A tryptophan, with its broad indole ring, is the most distinctive residue of a helical site on an actinomycete RNA polymerase sigma-70 factor of the ECF subfamily. The same site holds methionines, small alanines, a proline and side chains of both charges. Its partner here is a minibinder of 65 residues.

The target sequence is: MTRSRGDDEVRRFTELMVEVGPALLAYFERRVGHDGADLLAETMATAWKRRRSLPAEPEPARMWLFGVARNMLRNAHRTGIRRQHLADSLRARAEHTTASDPSEAIEMRDLIGRLDPDLAEVVTLVHWEGLSLTEIGRLLGIPASTARGRYQRARQTLRAQLESPARTAAARSRPTPRPNVSIPIAEEP

The starting binder is: MSFRRLTERLRADFRGLFSYFSNDDDDDDDDMSDDDDEKLRRFLAFFVFAFRILRRVDRRERRRR

Folding the sequences together gives this model.
């Protein structure tokens, strides 16, 4: 209140960290497990050092932070121990599926974990983080139309395997031996 | 402790932390020492657990109403 303009910068940065921090922690924990806290701390320190690049408006600022976080995650995978926590994250999110059957939820988690990484990234960002396809395009540095195409291909693949209604008609539909997780279809452009 | 009060406490703590590491008047971010970088990261790691608590409190308060 009685602070200088530098205090306004710190206040704005602090409010953003508190507002977005829980979502960023969940983002990391879903992908690397309990070690996500260290990545979040690195993300916040990096964001502070680069705060001159922070957009003024709240929504672009939020997405800028997710961009820093994604960079940290990718760097950790390249420079350190690779941790493939997607399957573990899928168990934690089973209740978010549209499937009413636990075995379908298990199949969906496994199927997502076996998607092309670019498709899995988009579909998880939509359903776990709740990002729009426009936001995902900005985050990944791809056109929104490309993000949309990836999302649609991932959904089409998952839906086709979950909707094997041809199983009853043909009885020759191959069963999916792997666990599946149904993805809620929150938005269609 | 309510979600709003916990959030206000966390804001105050982060504000003090970042003010400490911004001792230069609107200067750039290039000259932090390695020691200062490590201190910042260690302090931030302690505050990250507060986000887990904040998330749990938020879920409980949404259920109250």
């Amino acid at each position: 209140m009685t602070r200088s303009r530098g205090d306004d910068e710190v206040r704005r940065f602090t409010e953003l960290m508190v507002e977005v921090g829980p979502a960023l922690l969940a983002y990391f924990e879903r992908r690397v497990g309990h070690d996500g806290a260290d990545l979040l701390a690195e993300t916040m320190a990096t964001a502070w050092k680069r705060r001159r690049s922070l957009p003024a408006e709240p929504e672009p600022a939020r997405m800028w932070l997710f961009g820093v976080a994604r960079n940290m995650l990718r760097n950790a995978h390249r420079t350190g121990i690779r941790r493939q926590h997607l399957a573990d994250s899928l168990r934690a999110r089973a209740e978010h599926t549209t499937a009413s059957d636990p075995s379908e939820a298990i199949e969906m988690r496994d199927l997502i974990g076996r998607l092309d990484p670019d498709l899995a990234e988009v579909v998880t960002l939509v359903h776990w983080e709740g990002l729009s396809l426009t936001e995902i395009g900005r985050l990944l540095g791809i056109p929104a139309s490309t993000a949309r195409g990836r999302y649609q291909r991932a959904r089409q693949t998952l839906r086709a395997q979950l909707e094997s209604p041809a199983r009853t008609a043909a009885a020759r539909s191959r069963p999916t031996p792997r666990p599946n997780v149904s993805i809620p279809i929150a938005e269609e452009p | 402790m309510s979600f709003r009060r916990l959030t206000e406490r966390l804001r105050a703590d982060f504000r003090g932390l970042f003010s400490y590491f911004s001792n230069d008047d609107d200067d750039d971010d290039d000259d932090m020492s390695d020691d200062d970088d490590e201190k910042l990261r260690r302090f931030l790691a302690f505050f990250v657990f507060a986000f887990r608590i904040l998330r749990r409190v938020d879920r409980r308060e949404r259920r109250r109403r």

However reasonable they look, the structures and binding effects described here are computed, and none has been measured. Each variant is made from the running best, which at first is the starting binder, a design that cannot be placed reliably on the target.

Variant 1 carries F51M and R52E in the binder's second helix, where neither original residue has contacts that can be assigned. In comparison to the running best, it shows a predicted loss of affinity. Its placement is also uncertain, so the cost of removing a ring cannot be separated from that of reversing a charge.

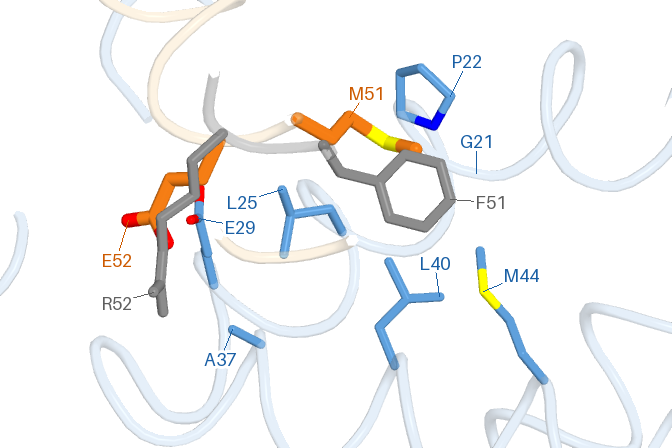
F51M and R52E are shown with old side chains in gray, new ones in orange and target residues, including P22, L25, E29 and M44, in blue. These views use one predicted model apiece and draw its polar contacts as dashes; the description keeps to bonds found in a majority of the models.

Variant 2 combines D26E in the binder's loop with V48G in its second helix, again with no known contacts to begin from. Checked in silico, the pair looks like a downgrade. No clear binding mode emerges. Glycine tends to destabilize helices, which may contribute.

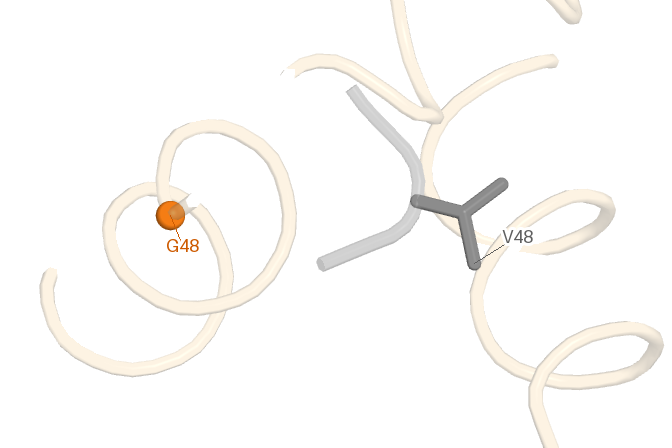
V48G is shown with the old binder laid onto the new pose and no target residue near enough to draw.

Variant 3 makes F21D in the first helix and D37L in the second, two more positions without assigned partners. Predicted affinity for the target worsens. The complex remains too uncertain to supply a reason, and the starting binder is still the running best.

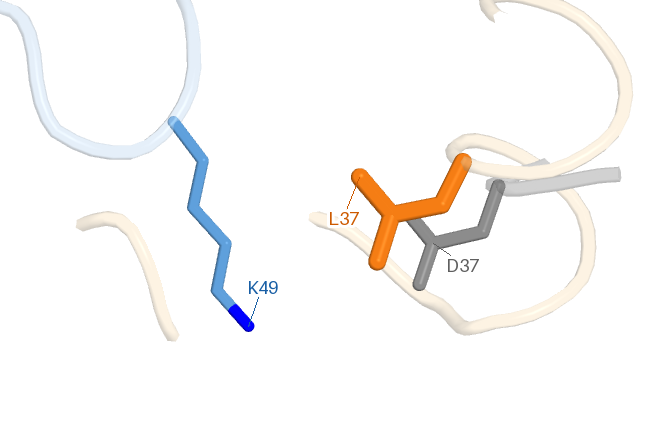
D37L is shown beside target K49.

Variant 4 has the single mutation L44I, at a second-helix leucine whose contacts are likewise unresolved. Relative to the running best, it makes the modelled interaction stronger, and it is carried forward. The binder now takes a definite position, with I44 resting against target A41, M44 and A45. Leucine and isoleucine are isomers, so the difference is probably one of shape: a branch close to the backbone may suit the shallow surface formed by the two alanines.

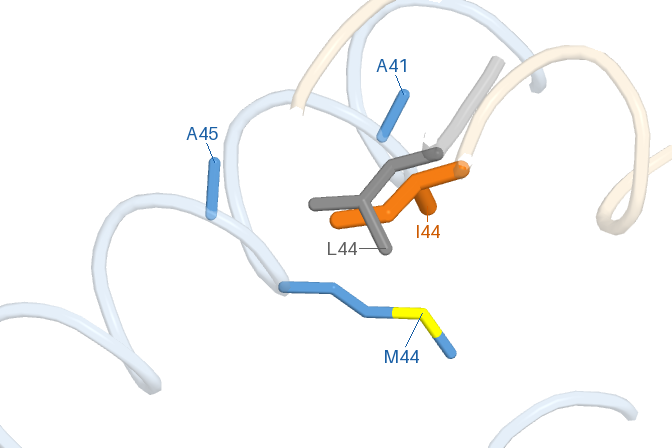
L44I is shown with target A41, M44 and A45.

Variant 5 pairs F18M with R52L. Binder F18 lies against target F13, M17 and W48, while binder R52 touches target L25 and forms a salt bridge with E29. In comparison to the running best, the variant shows a large predicted loss of affinity. It no longer has a dependable pose. Both an aromatic contact and a charge pair have been given up, and either could be responsible.

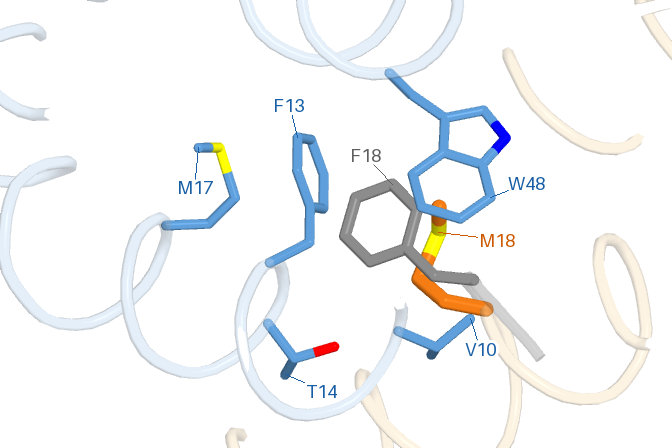
F18M is shown among target V10, F13, T14, M17 and W48.

Variant 6 joins D24A, at a loop residue with no lasting target contact, to R52V, at the arginine paired with target E29. Checked in silico, it looks like a severe downgrade, and its position on the target becomes uncertain. R52V is the likelier cause, since valine has neither the reach nor the charge to engage the glutamate, although an effect of the loop mutation cannot be excluded.

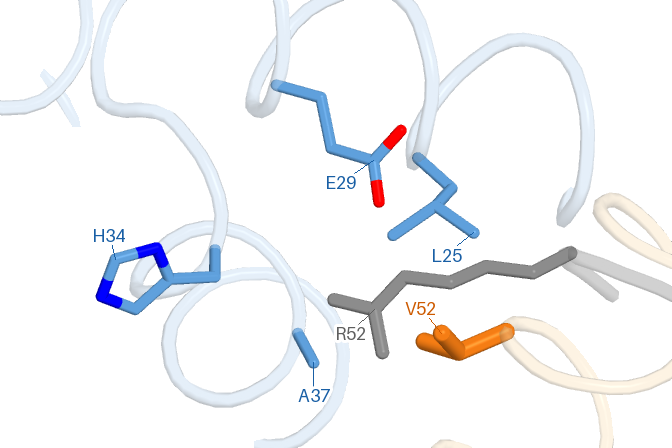
R52V is shown near target L25, E29, H34 and A37.

Variant 7 combines M32L, D35A, R52V and R63A. Binder M32 touches target K49 from the loop, R52 meets target L25 and E29, and binder D35 and R63 have no regular partners. Predicted affinity worsens sharply. Again no reliable complex forms, and the recurrence of R52V adds to the suspicion that the bridge to E29 matters. The running best still carries L44I alone.

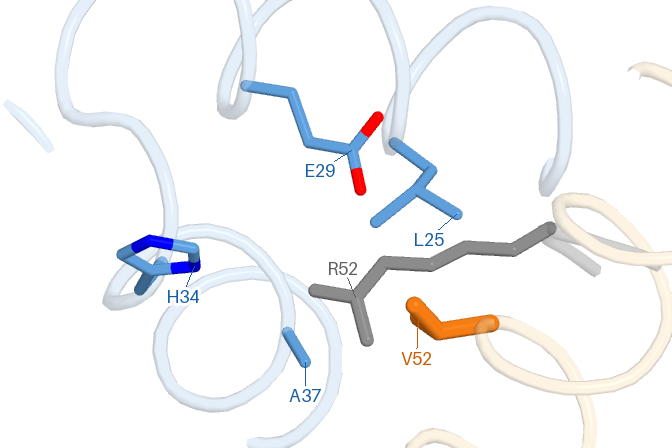
R52V in this variant is shown with target L25, E29, H34 and A37.

Variant 8 introduces F14L, R15H, A45L and F49H. In the first helix, F14 contacts target V18 and M44, and R15 lies against target T14 and the similarly charged R11. In the second, A45 grazes target A41 and F49 makes no consistent contact. Relative to the running best, these mutations make the predicted interaction much stronger, and all four are kept.

Binder H15 now sits against target V10, R11 and T14, while L14 only brushes target T14, M17 and V18. Binder L45 covers target A37 and A41, H49 remains without a partner, and D25 in the loop gains a salt bridge to target R51. A mostly neutral histidine plausibly relieves the repulsion between arginines, and leucine may fill space over the target's alanines. No single mutation can be given the credit.

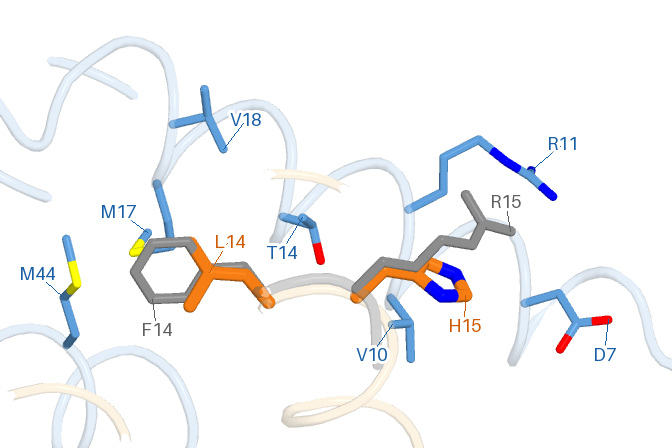
R15H and F14L are shown with target residues including V10, R11, T14, M17 and V18.

Variant 9 makes L40E and V48F in the second helix. Binder L40 rests on target A45 and W48, and V48 on target L25 and A37. In comparison to the running best, the variant shows a steep loss of computed affinity, and it cannot be positioned with confidence. Glutamate would bring a charge into a nonpolar contact, while phenylalanine may be too large for the space that valine occupies.

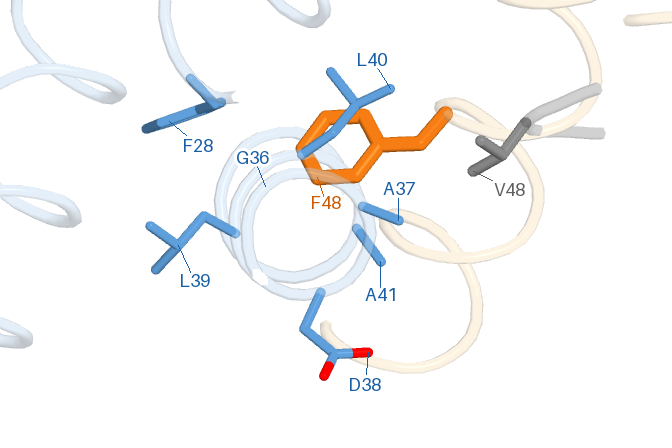
V48F is shown with the variant laid onto the earlier pose, near target residues including F28, A37, L40 and A41.

Variant 10 combines F18W, at the ring that meets target F13, M17 and W48, with D30E, at a loop position without a steady partner. Checked in silico, it looks like a major downgrade. Yet binder W18 retains those neighbors and adds target V10, T14 and M44, while E30 stays unengaged. The contacts do not explain the loss. The larger ring may fit with some strain, and touching more of the target is evidently no assurance of a better design.

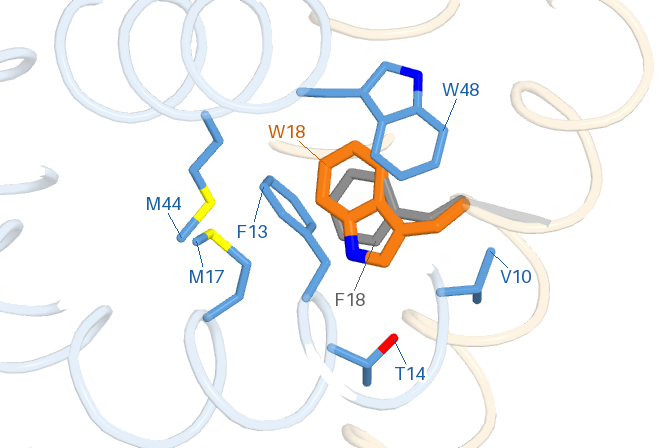
F18W is shown among target V10, F13, T14, M17, M44 and W48.

Variant 11 replaces two second-helix arginines through R41Q and R55M. Binder R41 lies along target A41, E42 and A45, and R55 touches target A26 and forms a salt bridge with E29. Predicted affinity improves, and this becomes the running best. Q41 keeps the same neighbors. M55 gives up the bridge but spreads over target P22, L25 and A26, and binder L54 also comes to rest on P22. Added nonpolar contact may outweigh the lost charge pair, particularly with binder R52 still available to E29, though R41Q may share in the gain.

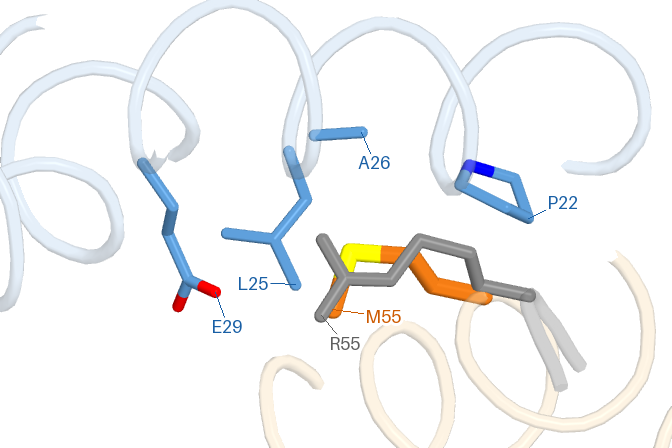
R55M is shown with target P22, L25, A26 and E29.

Variant 12 carries T7Y, F21Y, L40Y and I44V. Binder T7 and F21 lightly touch target V18 and W48, respectively. Binder L40 contacts target A45 and W48, and I44 contacts target A41, M44 and A45. Relative to the running best, the set makes the modelled interaction far weaker, leaving no well-defined pose. Crowding by tyrosine at position 40 and reduced packing at 44 are possible causes, but the four effects cannot be untangled.

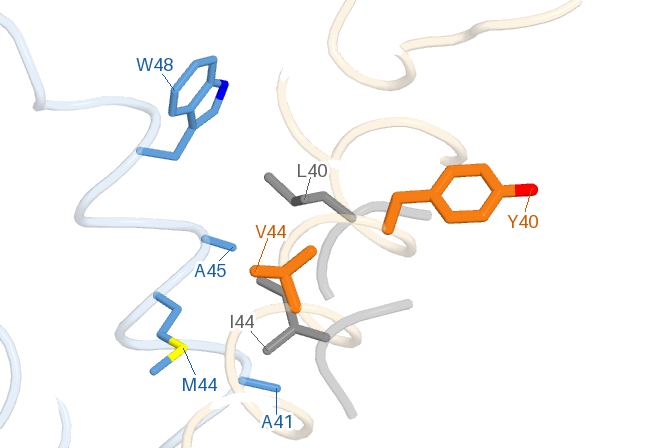
I44V and L40Y are shown by target A41, M44, A45 and W48, with the variant laid onto the earlier pose.

Variant 13 makes D25A and I44A. Binder D25 pairs with target R51, and I44 sits on target A41, M44 and A45. In comparison to the running best, the variant shows a predicted loss of affinity. A25 scarcely reaches R51, and A44 loses touch with target A45. Elsewhere, binder R11 gains a salt bridge to target E15, V48 meets target L40, and R59 is no longer close to target R30. These adjustments apparently fail to repay the lost bridge and thinner packing.

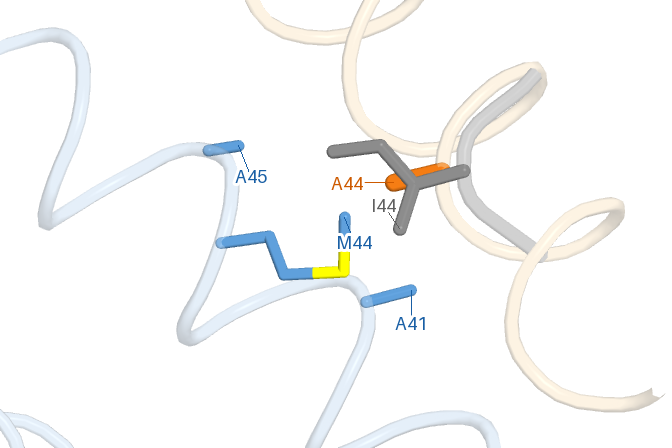
I44A is shown with target A41, M44 and A45.

Variant 14 brings together H15F, F18I, F21M and R52Y. Binder H15 contacts target V10, R11 and T14; F18 contacts target F13, M17 and W48; F21 skims that tryptophan; and binder R52 engages target L25 and E29. Checked in silico, the combination looks like a heavy downgrade. Its placement is unresolved, so no one cause can be identified, although the result agrees with the earlier losses in variants altered at positions 18 and 52.

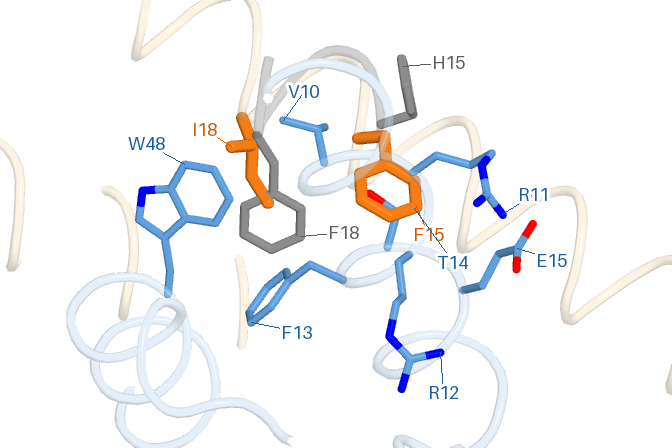
F18I and H15F are shown with the variant laid onto the earlier pose, near target residues including V10, R11, F13, T14 and W48.

Variant 15 has only M55I, at the methionine that spans target P22, L25 and A26. Predicted affinity worsens greatly. I55 reaches P22 alone, and the loss occurs even though binder R59 is no longer near the like charge of target R30. This surface seems to need a long, flexible side chain. Isoleucine, helpful at position 44, is probably too short and stiff here despite being hydrophobic.

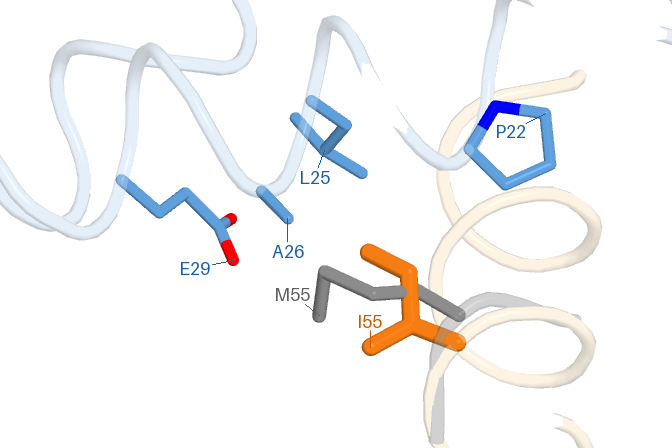
M55I is shown with target P22, L25, A26 and E29.

Variant 16 pairs S22Y with D58R. Binder S22, in the loop, touches target W48, whereas D58 in the second helix has no persistent contact. Relative to the running best, the pair makes the predicted interaction stronger, and both mutations are retained. Y22 keeps the contact with W48 and extends to target G6 and V10. R58 lies against target P22 and forms a hydrogen bond to the backbone of target E19. The longer side chains appear to enlarge the interface at opposite ends, and either or both may account for the gain.

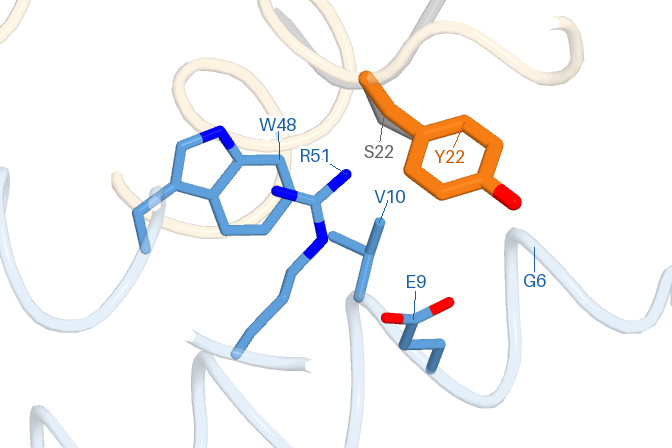
S22Y is shown with target G6, E9, V10, W48 and R51.

Variant 17 combines D37E and R52V. Binder D37 forms a salt bridge with target K49, and binder R52 forms one with target E29 while touching L25. In comparison to the running best, the variant shows a loss of computed affinity. E37 preserves its bridge, but V52 keeps only the contact with L25. Packing also shifts: binder L14, L45 and V48 gain target M44, D38 and L40, respectively, while binder L10 leaves target V18 and F51 leaves target G21 and P22. The missing bridge to E29 is a likely contributor, though position 52 is never mutated alone.

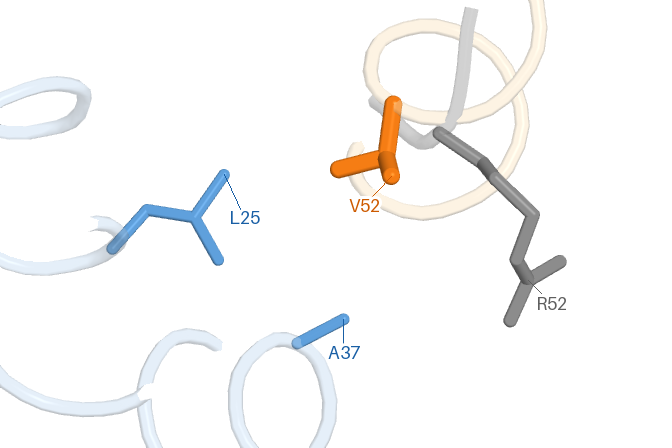
R52V is shown near target L25 and A37, with the old binder laid onto the new pose.

The best design overall is variant 16, which carries F14L, R15H, S22Y, R41Q, L44I, A45L, F49H, R55M and D58R. It is predicted to bind far better than the starting binder, and its modelled interface is well defined.

Its sequence is: MSFRRLTERLRADLHGLFSYFYNDDDDDDDDMSDDDDEKLQRFILFFVHAFRILMRVRRRERRRR

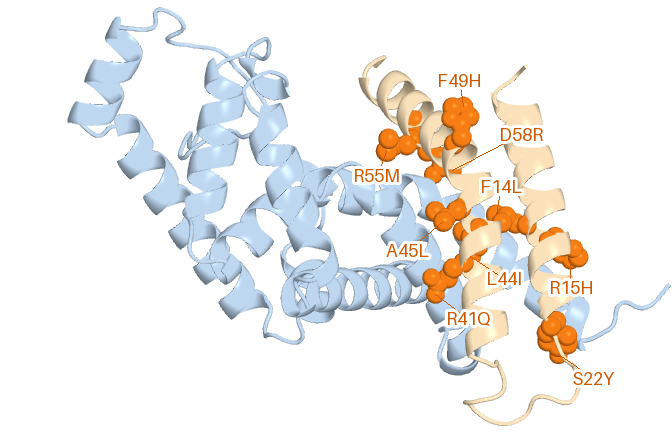
The whole complex is shown with the target in pale blue, the binder in pale orange and side chains that differ from the start as orange spheres.

For this target, the predictions favor a largely nonpolar face on two helices, with each side chain matched to the room available. Around target W48, they favor phenylalanine at binder position 18, supported by F21, Y22, M32 and L40. Beside target R11, the preferred design has a mostly neutral histidine at position 15. Over target A37, A41 and A45, medium-sized aliphatic residues fare best, namely binder I44, L45 and V48, with Q41 alongside. Around target P22, the flexible M55 is joined by binder F51, L54 and R58. The evidence is most direct for I44 and M55, the only positions examined by single mutations.

Complementary charges border this face, with binder R52 paired to target E29, binder D37 to target K49 and binder D29 to target R52. The predictions argue against a shorter, branched residue at 55. Less directly, because the mutations come in groups, they also argue against removing the arginine at 52, replacing F18 even with a larger ring, shrinking I44, placing a charge or a bulky ring at 40, and exchanging V48 for something much smaller or larger.